A lone arginine stands among the acidic side chains of one helix in our target, a putative pterin-4-alpha-carbinolamine dehydratase from Frankiaceae. That helix, a second helix and the loop following it formed the site for an antibody Fv.

Target sequence: MPTKLDTAEVTDALAALPGWLGDADRIQLRIMVDGDEADAISAEVMRTADEMDHHPVIDRGPGTVTFTVWTHSVGGVTNLDIELARRISALLRAAGVSY

Starting design: VH: EVQLVESGGGLVQPGRSLRLSCTASGFTFSSYFMDWVRQAPGKGLEWVAEINSQSKGSHTEYAESVKGRFTISRDDSKSIVYLQMNSLRTEDTALYYCTRTQLVIRKEYLAKFMDVWGKGTTVTVSS VL: DIQMTQSPSSVSASVGDRVTITCRASQSIIDYLNWYQQKPGKAPKLLIYKASTLQSGVPSRFSGSGSGTDFTLTISSLQPEDFASYFCQQTYIPPWTFGGGTKVEME

Numbering runs sequentially along each chain. Binder residues are marked VH or VL, and unmarked residues belong to the target. All structures and effects on binding came from a computer model, and none was measured.

At the start, VH reached E37 on the acidic helix and the stretch from R93 to S98, while VL lay against E44 to E51, including that arginine, R47, and against A90 to A94. Each variant was made from the template, meaning the best design so far.

## Variant 1: VH I105F

The VH I105F variant was predicted to bind less strongly. In CDR-H3, isoleucine had rested against E37. Phenylalanine kept that contact and added A40 and A95, so the contacts alone did not explain the decline. The ring may have been too bulky here.

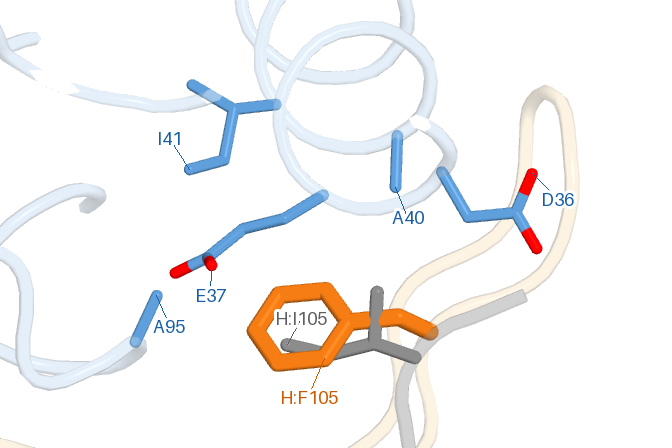
VH I105F, with the old side chain in gray, the new one in orange and target residues including E37, A40 and A95 in blue. The close-ups each come from a single predicted structure, whose polar contacts are dashed; the description keeps to bonds found in a majority of the models.

## Variant 2: VL S28T

With VL S28T in place, the binder roughly matched the template in predicted binding. Both side chains hydrogen-bonded to E51 from CDR-L1, suggesting that the extra methyl group added little. Serine stayed.

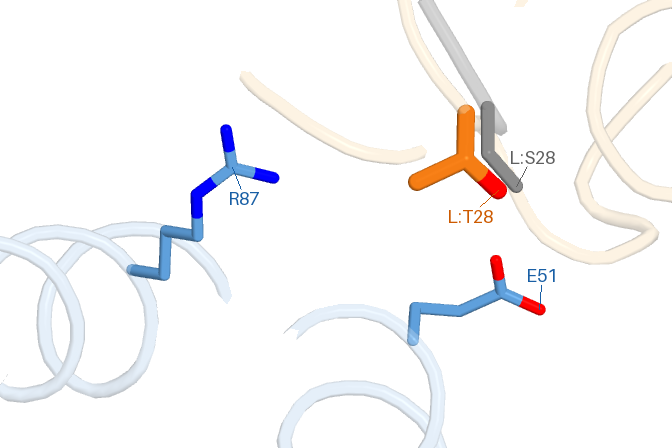
VL S28T with target E51 and R87.

## Variant 3: VL W96F

Introducing VL W96F gave no real shift in predicted binding. The smaller ring lay against A94 just as tryptophan had, so this CDR-L3 position apparently did not need the full indole. The template was unchanged.

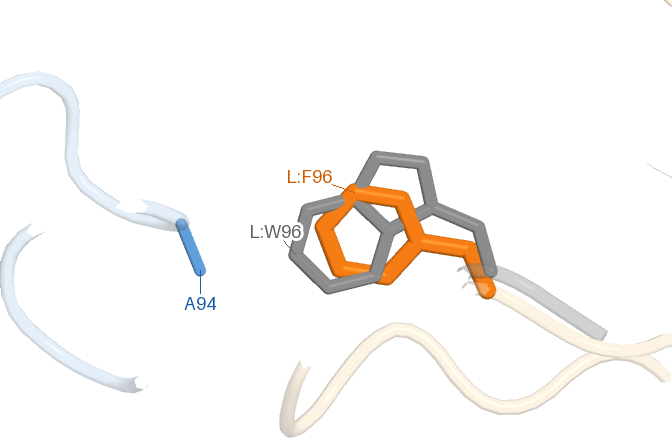
VL W96F with target A94.

## Variant 4: VL I30K, D31K and Y92V

For the variant combining VL I30K, D31K and Y92V, predicted binding deteriorated. In CDR-L1, VL K30 traded packing against R47 and E51 for a salt bridge to E44 and a hydrogen bond to T48, while VL K31 lost the aspartate's salt bridge to R47. In CDR-L3, VL V92 gave up tyrosine's hydrogen bond to T48 and only grazed L91. The losses may have outweighed the gains, but no single mutation could be blamed.

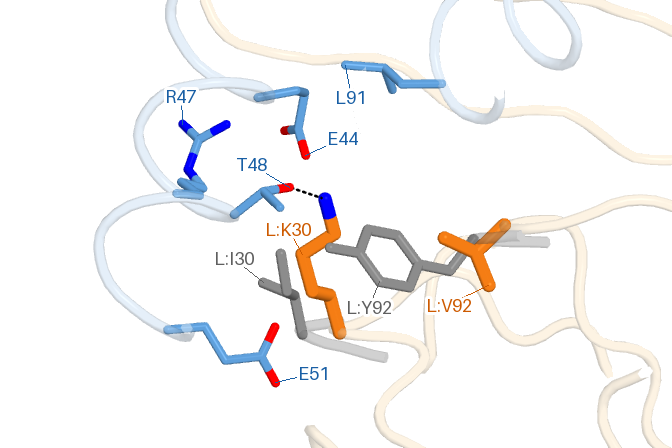
VL I30K and Y92V with target E44, R47, T48, E51 and L91.

## Variant 5: VH N52W

Per the model, VH N52W probably boosted affinity for the target. The CDR-H2 asparagine had scarcely reached R93 and G96, whereas tryptophan spread across R93, G96, V97 and S98. Glycine leaves its backbone accessible, which likely suited a broad, flat ring. This variant became the template.

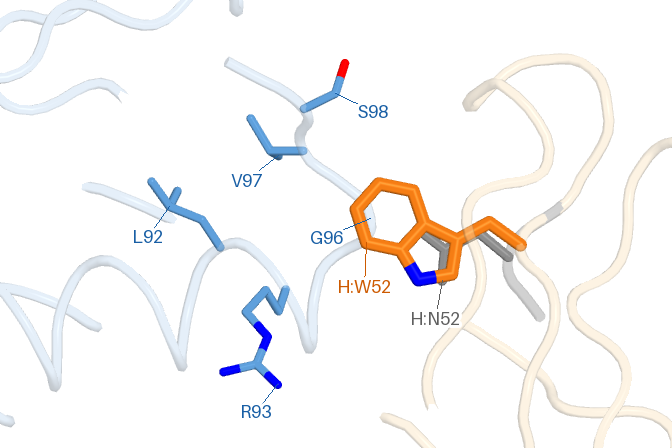
VH N52W with target R93, G96, V97 and S98.

## Variant 6: VH Y109D

The VH Y109D variant was predicted to bind less strongly. The CDR-H3 tyrosine had only brushed A40, so there was little packing to lose. Aspartate put a negative charge near E44, making repulsion the likely cause.

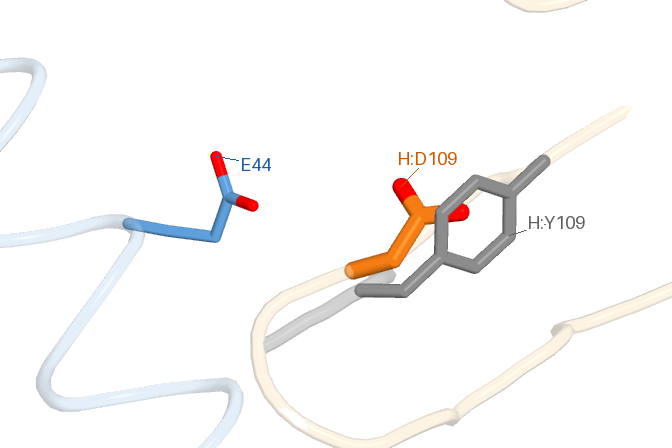
VH Y109D with target E44.

## Variant 7: VH K56L, VL Q27W and VL S28Y

With VH K56L, VL Q27W and VL S28Y in place, the binder was predicted to fall far short of the template. VH K56 in CDR-H2 had formed a salt bridge with E37 and a hydrogen bond to the G96 backbone. In CDR-L1, VL S28 had hydrogen-bonded to E51 and VL Q27 had skimmed R87. Leucine cannot make lysine's polar bonds, but the variant could not be placed reliably, leaving its contacts unknown.

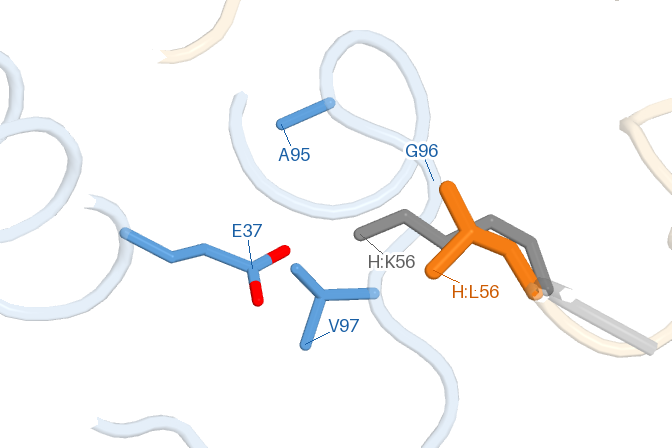
VH K56L, laid onto the template's pose, with target E37, A95, G96 and V97.

## Variant 8: VH W52L, E108G and Y109F

Introducing VH W52L, E108G and Y109F brought a decline in predicted binding. VH L52 retained only G96 from the patch that tryptophan had covered. In CDR-H3, VH G108 lost packing against A43 and a backbone hydrogen bond to R47, while VH F109 remained peripheral. Reduced coverage was a plausible cause, though the mutations were not separated.

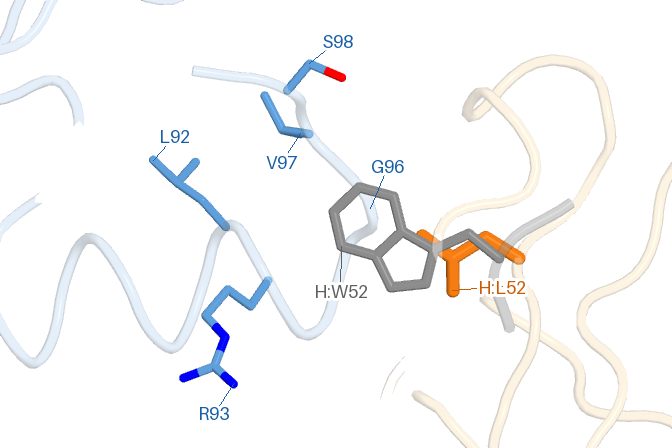
VH W52L with target R93, G96, V97 and S98.

## Variant 9: VH K112R

Per the model, VH K112R probably left affinity about where it was. Like lysine, arginine at this CDR-H3 position leaned on A94 and hydrogen-bonded to its backbone. Either long, basic side chain seemed to serve, and lysine stayed.

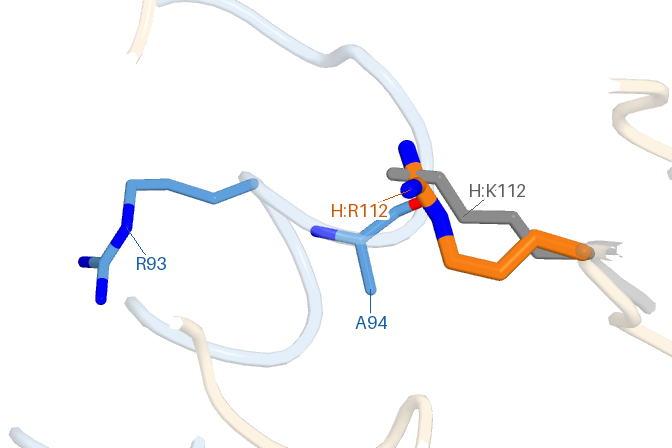
VH K112R with target R93 and A94.

## Variant 10: VL W96Q

The VL W96Q variant was predicted to bind about as strongly as the template. Glutamine made no lasting contact where tryptophan had met A94, but nearby VL P94 now packed there, perhaps compensating. Together with variant 3, this suggested a tolerant position. Tryptophan was retained.

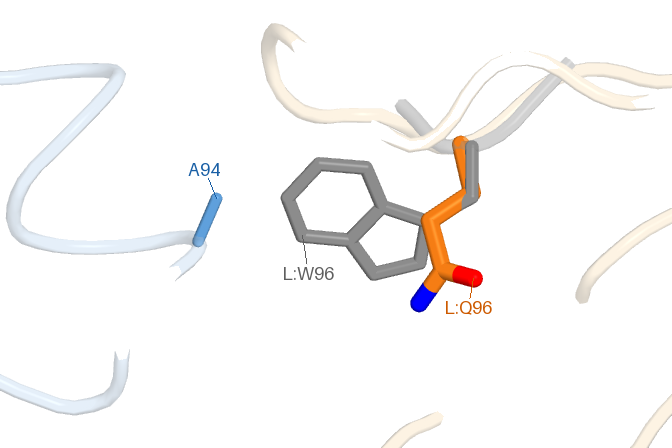
VL W96Q with target A94.

## Variant 11: VH Y109K

For the VH Y109K variant, computed binding remained much the same. Lysine only grazed A40 and E44, staying as peripheral as tyrosine. Set beside variant 6, this suggested that negative charge was costly here while positive charge earned little. The mutation was not kept.

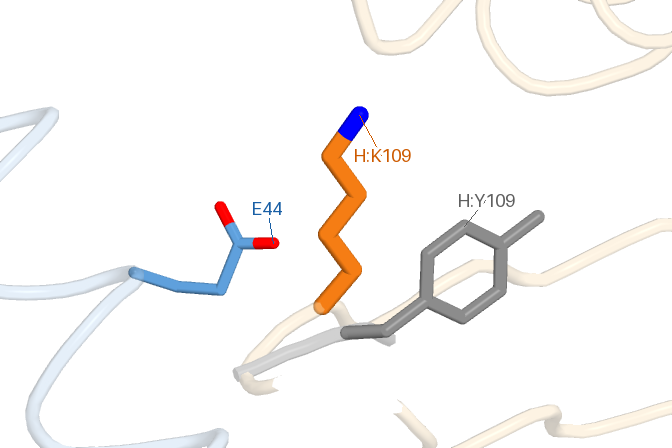
VH Y109K with target E44.

## Variant 12: VH K56F, I105V and L110Y

With VH K56F, I105V and L110Y in place, predicted binding dropped far below the template's. Previously, VH K56 had bonded to E37 and G96, while in CDR-H3 VH I105 had touched E37 and VH L110 had touched E44 and A95. No trustworthy arrangement of the complex emerged. Losing the lysine may have contributed, but its share was unknown.

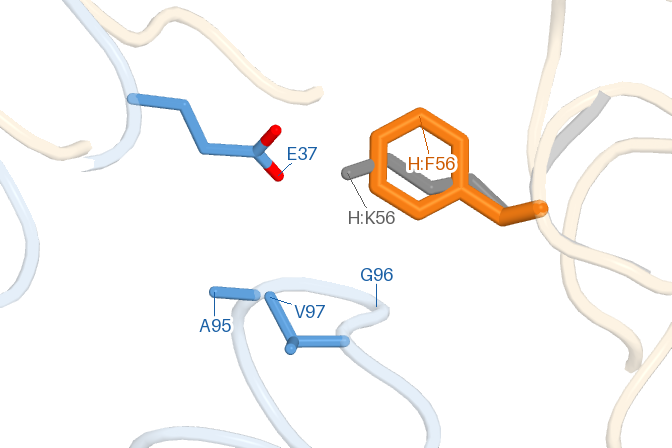
VH K56F, laid onto the template's pose, with target E37, A95, G96 and V97.

## Variant 13: VL I30L

Introducing VL I30L gave an improvement in predicted binding. In CDR-L1, isoleucine had lain against R47, T48 and E51, and leucine kept only R47 and E51. The contacts did not explain the gain, though branching farther from the backbone may have eased the fit. This variant became the template.

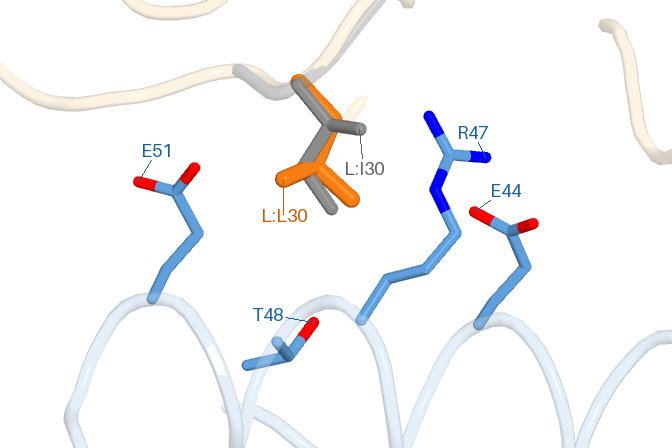
VL I30L with target E44, R47, T48 and E51.

## Variant 14: VH I105R

For the VH I105R variant, modelled binding deteriorated. Arginine kept isoleucine's packing against E37, and added a salt bridge to it and a hydrogen bond to the A95 backbone. However, VH K56 lost its hydrogen bonds to A95 and G96 and its packing against G96. The longer side chain may have competed with that lysine. As in variant 1, a larger residue added contacts without helping.

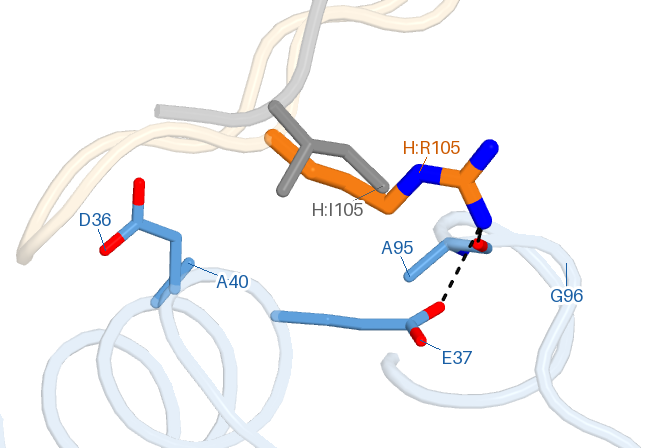
VH I105R with target E37, A95 and G96.

## Variant 15: VH L110Y

Per the model, VH L110Y probably lowered affinity for the target. Tyrosine kept leucine's contact with A95 and reached A40, while VH K56 lost its hydrogen bond to the A95 backbone. The ring may have disturbed the local fit. The decline was milder than in variant 12, suggesting that this mutation did not account for all of that loss.

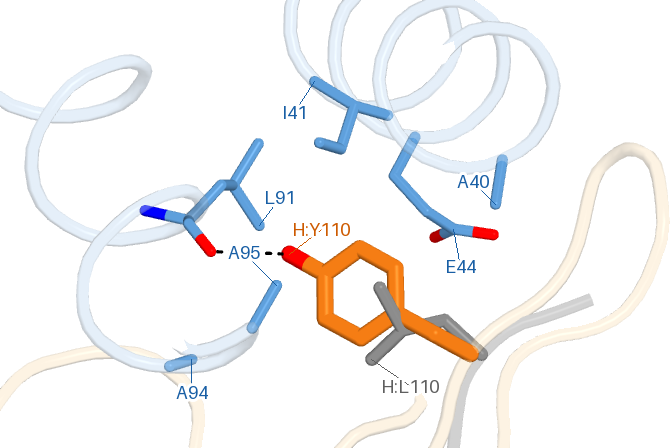
VH L110Y with target A40, E44, L91 and A95.

## Variant 16: VL Y32L, T91V and Y92F

The variant carrying VL Y32L, T91V and Y92F was predicted to bind more strongly. In CDR-L1, VL L32 gave up tyrosine's hydrogen bond and packing with E44 and only brushed L91. In CDR-L3, VL V91 stayed at the fringe of A94, while VL F92 lost the hydrogen bond to T48 but extended its packing from L91 to R87 and A90. Nonpolar contact with the second helix may have repaid the lost bonds, though credit belonged to the set. This variant became the template.

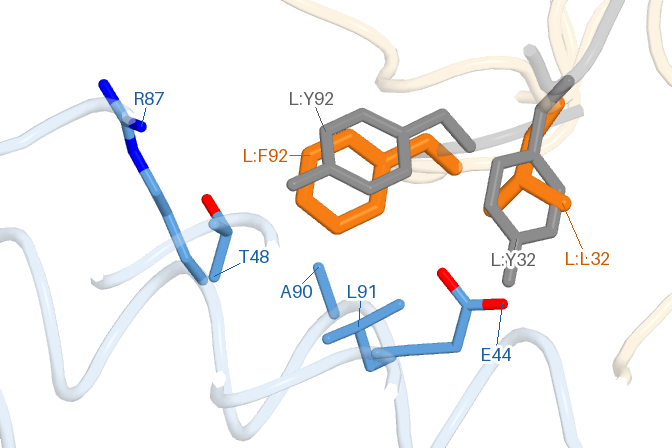
VL Y92F and Y32L with target E44, T48, R87, A90 and L91.

## Variant 17: VH K56H, VH E108K and VL F92G

With VH K56H, VH E108K and VL F92G in place, the binder was predicted to underperform the template by a wide margin. Histidine is shorter than the lysine that had reached E37, and usually neutral. VH E108 had contacted A43 and R47, and glycine removed the VL ring that had covered R87, A90 and L91. The model found no dependable placement, so the cause remained unresolved, and the template stood.

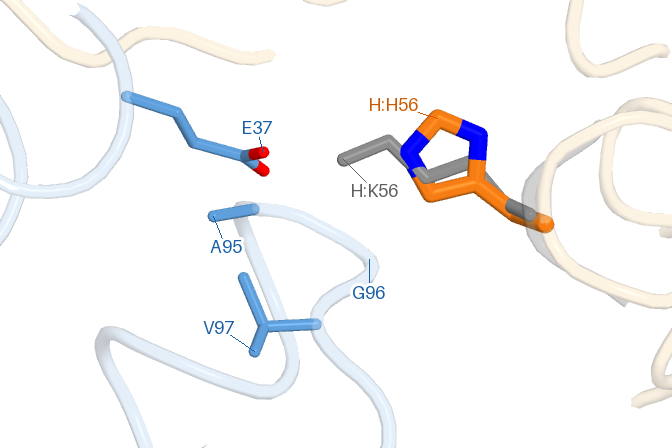
VH K56H, laid onto the template's pose, with target E37, A95, G96 and V97.

## The final design

Variant 16 was the best overall, carrying VH N52W and VL I30L, Y32L, T91V and Y92F. Its interface was modelled with confidence, and its predicted binding was far better than at the start.

Final sequence: VH: EVQLVESGGGLVQPGRSLRLSCTASGFTFSSYFMDWVRQAPGKGLEWVAEIWSQSKGSHTEYAESVKGRFTISRDDSKSIVYLQMNSLRTEDTALYYCTRTQLVIRKEYLAKFMDVWGKGTTVTVSS VL: DIQMTQSPSSVSASVGDRVTITCRASQSILDLLNWYQQKPGKAPKLLIYKASTLQSGVPSRFSGSGSGTDFTLTISSLQPEDFASYFCQQVFIPPWTFGGGTKVEME

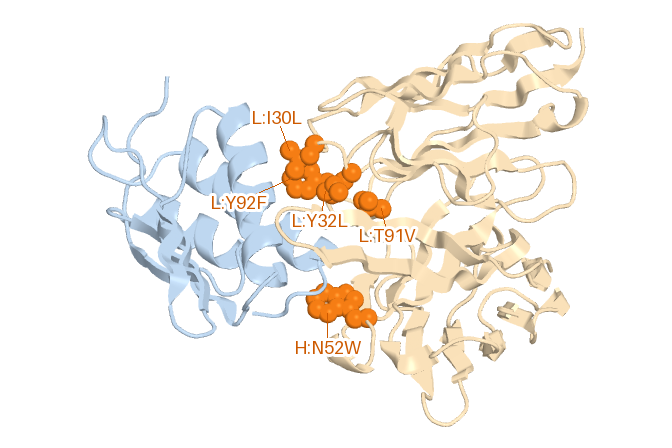
The final complex, with the target in pale blue, the binder in pale orange and side chains that differ from the start as orange spheres.

## What this target wants

The predictions favored a broad aromatic at VH 52 over R93 and the G96 to S98 loop, and leucine at VL 30 beside R47. They also favored the nonpolar set of VL L32, V91 and F92, with the ring against R87, A90 and L91. Lysine at VH 56, linking E37 to the G96 backbone, looked worth preserving: every variant that replaced it fared far worse, although each carried other mutations too.

The tested substitutions at VL 96, and the conservative ones at VL 28 and VH 112, made little difference. The predictions favored keeping aliphatic VH I105 and L110 over larger side chains, and avoiding negative charge at VH 109 near E44. Despite the acidic helix, no variant that introduced extra positive charge improved predicted binding.